# Side-chain substitutions in a minibinder against a KTSC domain-containing protein

The target was a KTSC domain-containing protein from Comamonadaceae.

Target sequence: MPVTTSAPAARTDEAELIVIAMKPVKSQQVASIGYDAGSKTLAVTFTRGPGTVYQYPGVDAKVHADFLAAESIGTFFGKHIKTRPFKKFAPPKAA

Starting binder sequence: SERAVKEEILQALRDYMEIHKQPMRENKKYSLDDYREYFRSYFRAAIRQYRRQGRLSERMQKVAEREFERDLAEFFRRFAEEERRRAQ

Folding the sequences together gives this model.
């Protein structure tokens, strides 16, 4: 009985947290950007807050390249990235 | 190779910790212990991902865990030293 082949939450298209190399960028809003081409997942952290990582699935490599090349990374983020579906990974809070 | 995969994970974690230095300096709601556990949670997520993908053996996971804890301790030691220097 291969019931274990049912993968409602185990596949890459479910946008599980992906370990993605992050690189700092120069922006007042965005602190770092990373991209995993295999899963088409873009990762972003922000200059404000505790360093929460936001991961956006379904981002083509062209969009990532344009993001890095944008004259204003913050404006590009707001225009092309911010409204997409995402998952976030934030510091756990014990209390 | 398994060694290369292990180093890939550890390098990603070191880079991840480095980008959190600024939030750690500025955000006073989270303690250093909160951030330490945050980095451990991220490491565990990475291990789960690589194990699920068949890219990391149980033996190499144990090696990665030991080396990660070493890297983690070193990161916080250096962060503390840097903060003492900034206070001058």

All structures and binding effects described here were predicted by computation, and none was measured.

## P23L

Replacing P23 in the binder's first helix with leucine left the ranking about the same. The proline had rested against target P50 and G51, whereas the leucine met R48 in the same target loop. Binder Q49 also lost its contact with target I18. The substitution seemed to trade contacts without a net benefit, and the starting design remained the baseline.

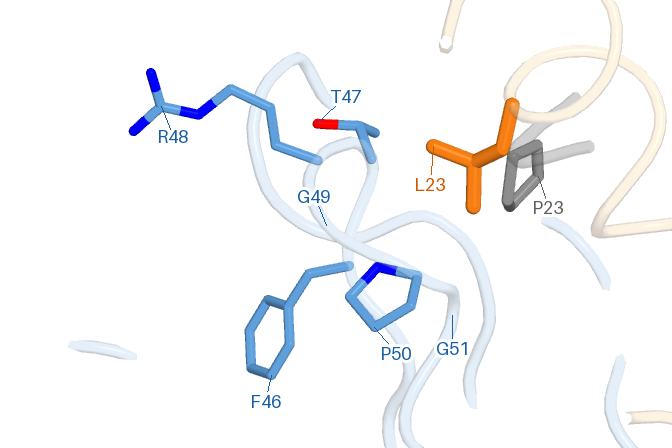
P23L beside target residues F46 to G51, with the old side chain in gray, the new one in orange and the target's residues in blue. Throughout, dashed lines are the polar contacts of just the one model drawn; some don't hold up in repeat predictions, and the text doesn't count them.

## Q49N

The Q49N mutant, altered in the second helix, ranked level with the baseline. Glutamine had lain against target I18, while asparagine, one methylene shorter, only grazed target L17. The I18 contact therefore appeared to contribute little, and the substitution was not retained.

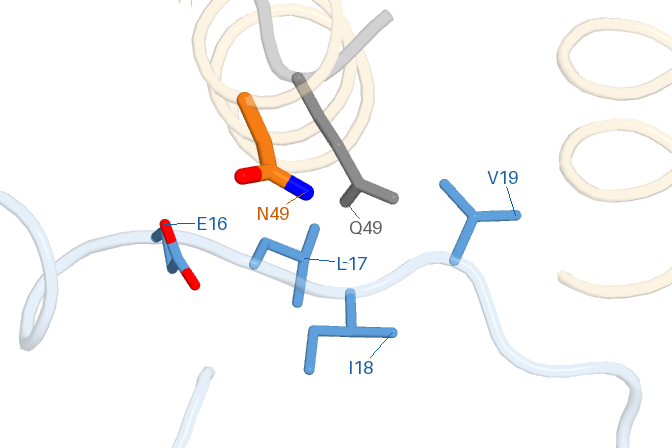
Q49N with target E16, L17, I18 and V19.

## H20N, Y38L and Y42W

Combining H20N in the first helix with Y38L and Y42W in the second gave a mutant that ranked lower. In the baseline, H20 had hydrogen-bonded to the backbone of target G51. Binder Y38 had bonded to the backbone of target F89 and covered the stretch from F89 to P92, and binder Y42 had touched target L17, V19 and F89.

The mutant could not be placed reliably on the target, so its contacts offered no explanation and no single substitution could be blamed. All three were dropped.

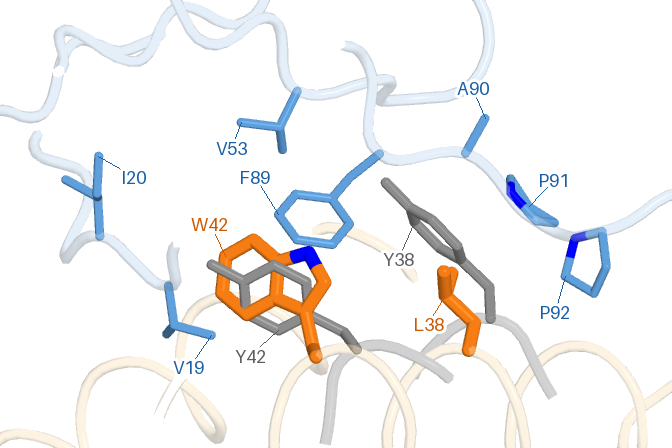
Y38L and Y42W with target V19, I20, V53 and F89 to P92.

## Y16F

With Y16F in the first helix, the modelled interaction became much stronger. Both rings lay against target V53, and the only added contact was elsewhere, between binder E37 and target P92. These contacts did not readily account for so large a gain. One plausible reading was that the tyrosine hydroxyl had been costly to bury beside a nonpolar valine, and that phenylalanine preserved the packing without that cost. This mutant became the baseline.

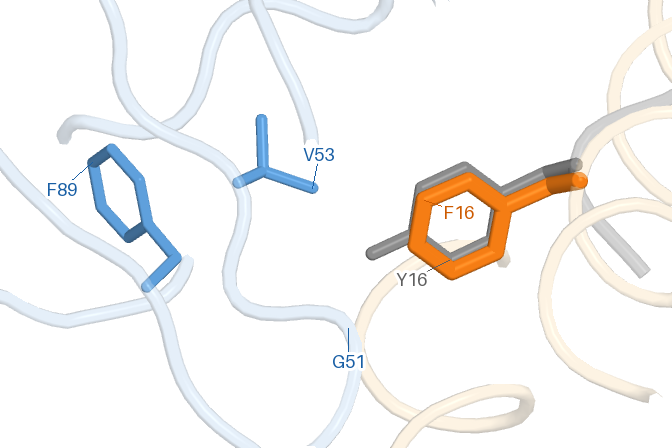
Y16F with target G51, V53 and F89.

## Y30D, S41Y and A45F

A mutant carrying Y30D in the loop between the helices, with S41Y and A45F in the second helix, was far inferior by the score. Y30 had spread over target P50, P91 and K93, and aspartate exchanged that packing for a salt bridge to K93. The new Y41 reached target F89 through P92, where serine had made no lasting contact, and F45 added target F89 to alanine's contact with L17.

Meanwhile, binder Y35 lost target P91 and binder E37 lost target P92. Either removing the loop's ring or crowding the helix with new ones could have been responsible. The baseline was unchanged.

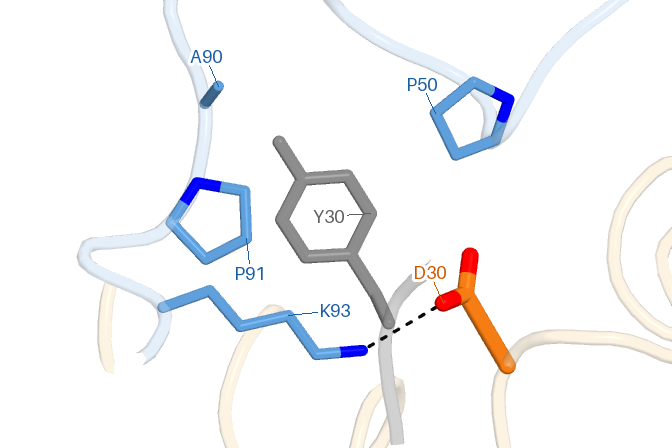
Y30D with target P50, A90, P91 and K93.

## Q49Y

Tyrosine in place of Q49, in the second helix, underperformed in silico. In this baseline the glutamine had hydrogen-bonded to the backbone of target V19, whereas the ring leaned on target I18 and V19. Binder Q22 and R52 gained hydrogen bonds to the target backbone at T47 and A15, respectively, and binder Y50 reached V19.

Against those gains, binder P23, Y35 and Y42 lost their respective contacts with target G51, P91 and V19. Since the smaller asparagine had been tolerated earlier, the bulky ring may have shifted the interface unfavorably. Glutamine was kept.

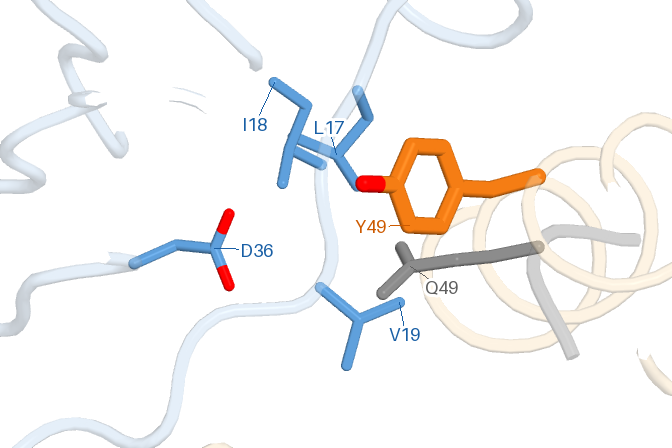
Q49Y with target L17, I18, V19 and D36.

## N27E, Y38K and Y42F

The loop substitution N27E, made together with Y38K and Y42F in the second helix, ranked far lower. Binder N27 had only brushed target P50, but both tyrosines had been closely engaged. Y38 had bonded to the target backbone at G51 and F89 while lying along F89 to P92. Y42 had bonded to the backbone of target I20 and touched L17 and V19.

No dependable bound arrangement emerged for the mutant, and it was set aside. Putting a charged lysine against a largely nonpolar surface was a reasonable suspect, although its effect was not isolated.

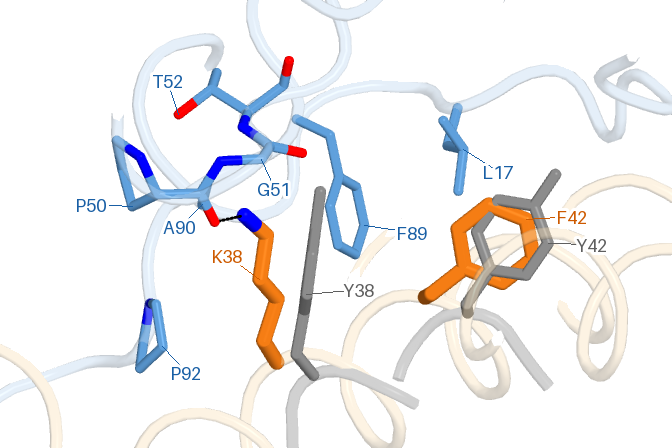
Y38K and Y42F with target L17, P50 to T52, F89, A90 and P92.

## Y35L

The single substitution Y35L, in the second helix, made the modelled interaction much weaker. Tyrosine had spanned target P50 and P91 and hydrogen-bonded to the P50 backbone, while leucine made no persistent contact. Binder D34 also lost its hydrogen bond to the backbone of target A94, and binder E37 parted from target P92.

Hydrophobicity alone was evidently insufficient. The tyrosine, which stayed, probably supplied the reach and polar tip needed to bridge two target loops.

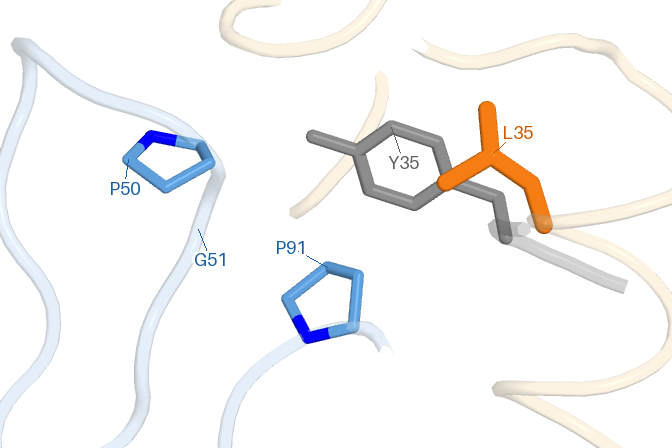
Y35L with target P50, G51 and P91.

## A46I

Enlarging A46 in the second helix to isoleucine produced a mutant that ranked far below the baseline. Either side chain touched target V19, but the surroundings changed. Binder A12 and Y50 came into contact with V19 as binder Y42 lost it, and binder Q49 met target E16. Binder D34 and E37 also lost their links to target A94 and P92.

The branched side chain was probably too large for the space where the helix approached V19, forcing the binder to sit differently. Alanine was retained.

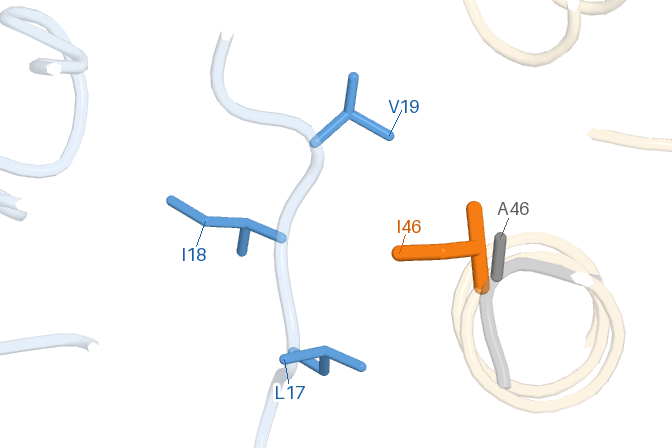
A46I with target L17, I18 and V19, the old binder superimposed on the new pose.

## Y30M, Q49N and R52A

Y30M in the loop, combined with Q49N and R52A in the second helix, was inferior by the score. Of the tyrosine's contacts with target P50, P91 and K93, methionine kept only P91. N49 lacked glutamine's hydrogen bond to the target V19 backbone, and A52 gave up a marginal contact with target A15. Binder D34, Y35 and E37 also lost their respective links to target A94, P91 and P92.

Q49N alone had been neutral on the starting design, which made Y30M a plausible cause without proving it. None of these substitutions was carried forward.

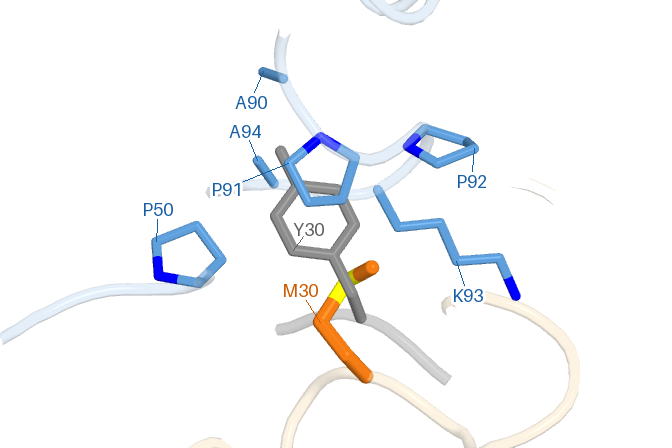
Y30M with target P50 and A90 to A94.

## N27Y, K29E and S41A

The mutant with N27Y and K29E in the loop and S41A in the second helix outperformed the baseline in silico. Where asparagine had skimmed target P50, Y27 settled against G49 and P50, a glycine-proline surface well suited to a flat ring. K29 had scarcely reached target K93, whereas E29 made a backbone hydrogen bond with it, and the charge reversal may also have eased repulsion between the lysines. A41 touched target F89, which serine had not steadily done.

Elsewhere, binder I19 gained target S32 and binder Q22 bonded to the target T47 backbone, while binder E37 lost target P92. The three substitutions could not be credited separately, and together they entered the new baseline.

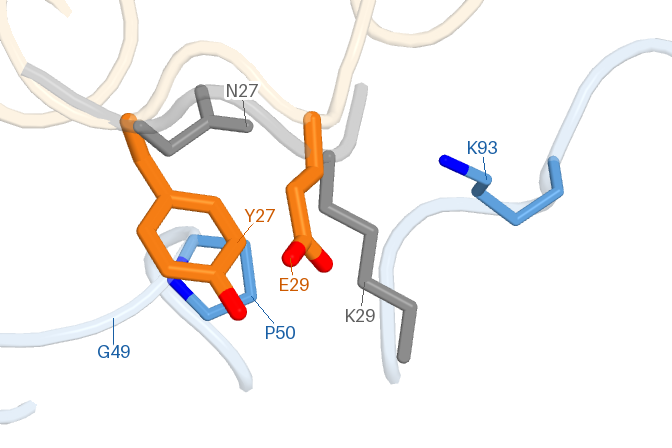
N27Y and K29E with target G49, P50 and K93.

## Y27F, A41Q and A46L

Introducing Y27F in the loop with A41Q and A46L in the second helix greatly weakened the modelled interaction. Local contacts changed little: F27 still covered target G49 and P50, Q41 kept target F89 and added P92, and L46 still met target V19. Binder E37 regained target P92, but binder I19, Q22 and D34 lost target S32, T47 and K93, respectively.

Given the result for A46I, excess bulk at position 46 was the likeliest explanation, though the other substitutions may have contributed. The baseline stood.

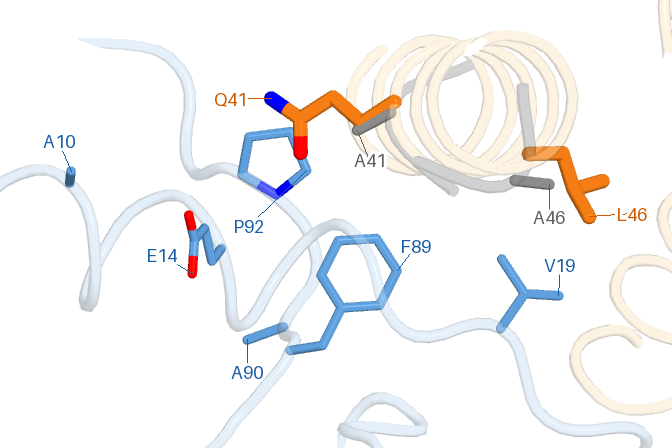
A41Q and A46L with target A10, E14, V19, F89, A90 and P92.

## A12I

The A12I mutant, changed in the first helix, ranked higher. Alanine had made no consistent contact with the target, while isoleucine extended to target A21, with no contacts gained or lost elsewhere. The larger nonpolar side chain probably filled unused space, in contrast to position 46, where alanine already touched the target. A12I was carried into the baseline.

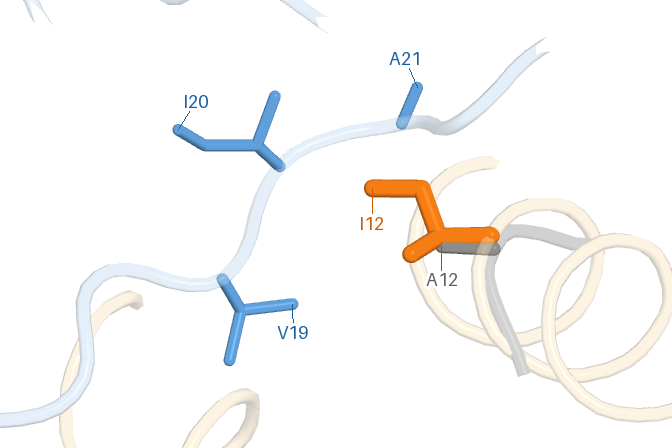
A12I with target V19, I20 and A21.

## E37V

Exchanging E37 in the second helix for valine made no appreciable difference by the score. Glutamate had made only glancing contact with target P92, and valine sat more fully against it. That added nonpolar contact apparently offered little, so E37 remained.

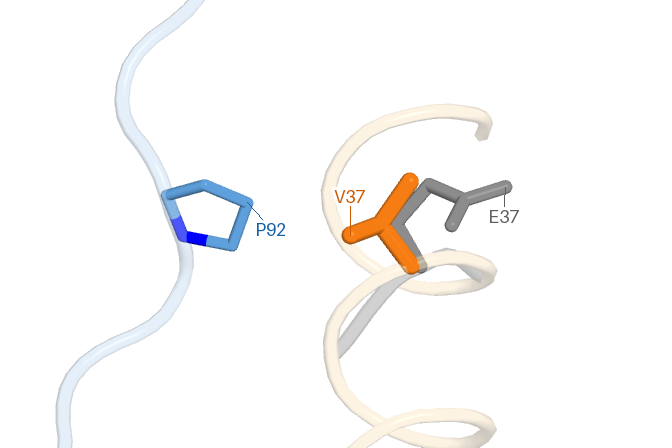
E37V with target P92.

## Y38F

With Y38F in the second helix, the modelled interaction stayed about as strong as before. Phenylalanine retained the packing against target F89, A90 and P91, but lost P92 and the hydrogen bonds to the target backbone at G51 and F89. Binder R44 also stopped resting against target E14.

The ring thus seemed to matter more than its hydroxyl, consistent with the lower ranks of the combined mutants containing leucine or lysine here. A hydrogen bond can add little when it merely replaces one made with water. The baseline kept tyrosine.

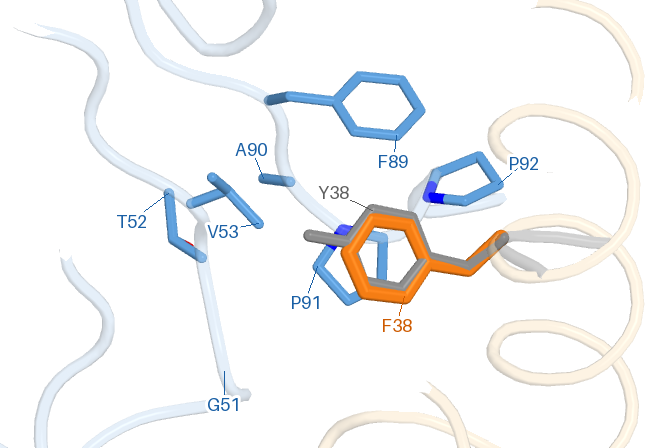
Y38F with target G51 to V53 and F89 to P92.

## A41R

Arginine at position 41 of the second helix performed on a par with alanine in silico. In this baseline A41 had touched target E14, and R41 kept that contact, added a salt bridge to E14 and reached target P92. Binder E37 also gained P92. However, binder R44 lost its packing against target E14, and binder R48 lost its salt bridge to it.

The new arginine appeared to compete with its neighbors for the same glutamate, and it was not adopted.

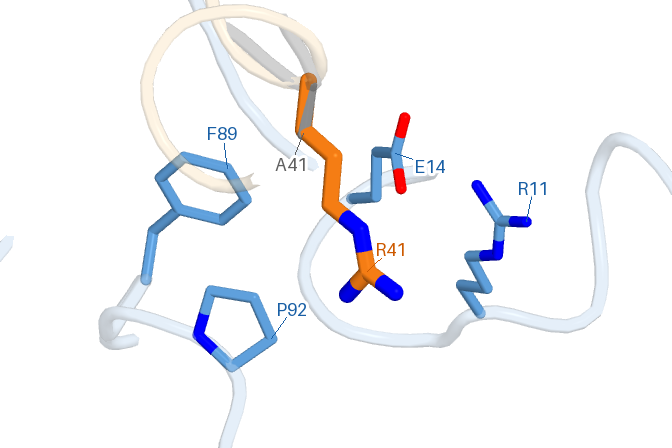
A41R with target R11, E14, F89 and P92.

## R48M

The R48M substitution in the second helix left the rank essentially unchanged. Arginine had formed a salt bridge with target E14 and a hydrogen bond to its backbone. Methionine lay against target A15 instead, and binder R44 lost its packing against E14. The charged pairing was apparently dispensable or offset by the new contact, and R48 stayed.

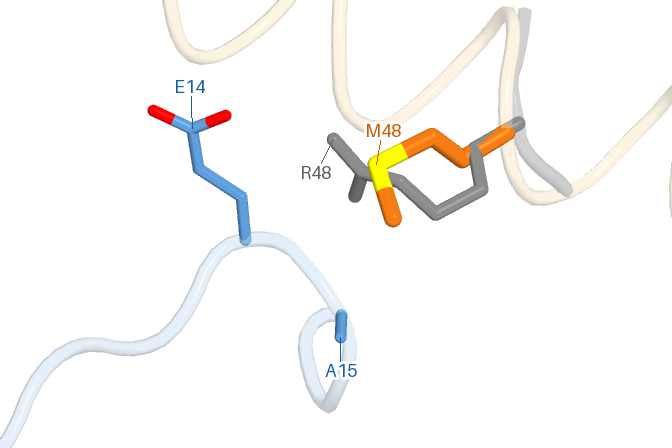
R48M with target E14 and A15.

## A12I, Y16F, N27Y, K29E and S41A together

The best design overall carried these five substitutions. It ranked far higher than the starting binder, and its interface was predicted with confidence.

Final binder sequence: SERAVKEEILQILRDFMEIHKQPMREYKEYSLDDYREYFRAYFRAAIRQYRRQGRLSERMQKVAEREFERDLAEFFRRFAEEERRRAQ

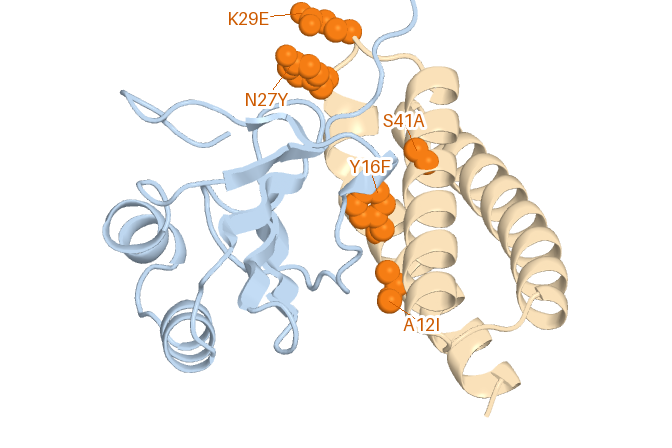
The whole final complex, with the target in pale blue, the binder in pale orange and the side chains that differ from the start as orange spheres.

## What the predictions favored

On the binder's first helix, the predictions favored nonpolar side chains facing nonpolar target residues: phenylalanine over tyrosine at position 16, against V53, and isoleucine over alanine at 12, against A21.

Around the target's P50 loop and its F89 to K93 stretch, they favored aromatic rings. Binder Y35 had the clearest support, and position 38 accepted tyrosine or phenylalanine. The case for Y30, and for the set of Y27, E29 and A41, came only from combined substitutions. Binder H20 and Y42 hydrogen-bonded to the target backbone at G51 and I20, with Y42 also covering target L17, V19 and F89, but neither was varied alone.

The predictions disfavored added bulk on the second helix opposite target V19, where binder position 46 did best as alanine and position 49 did better with glutamine than with tyrosine. They also disfavored every mutant that put a nonaromatic side chain at binder position 30, 35 or 38. Single substitutions at 37, 41 and 48, near target P92 and E14, changed contacts without moving the rank. Overall, the predictions favored a binder with nonpolar packing at 12 and 16, rings against the target's proline-bearing loops, and a small side chain at 46.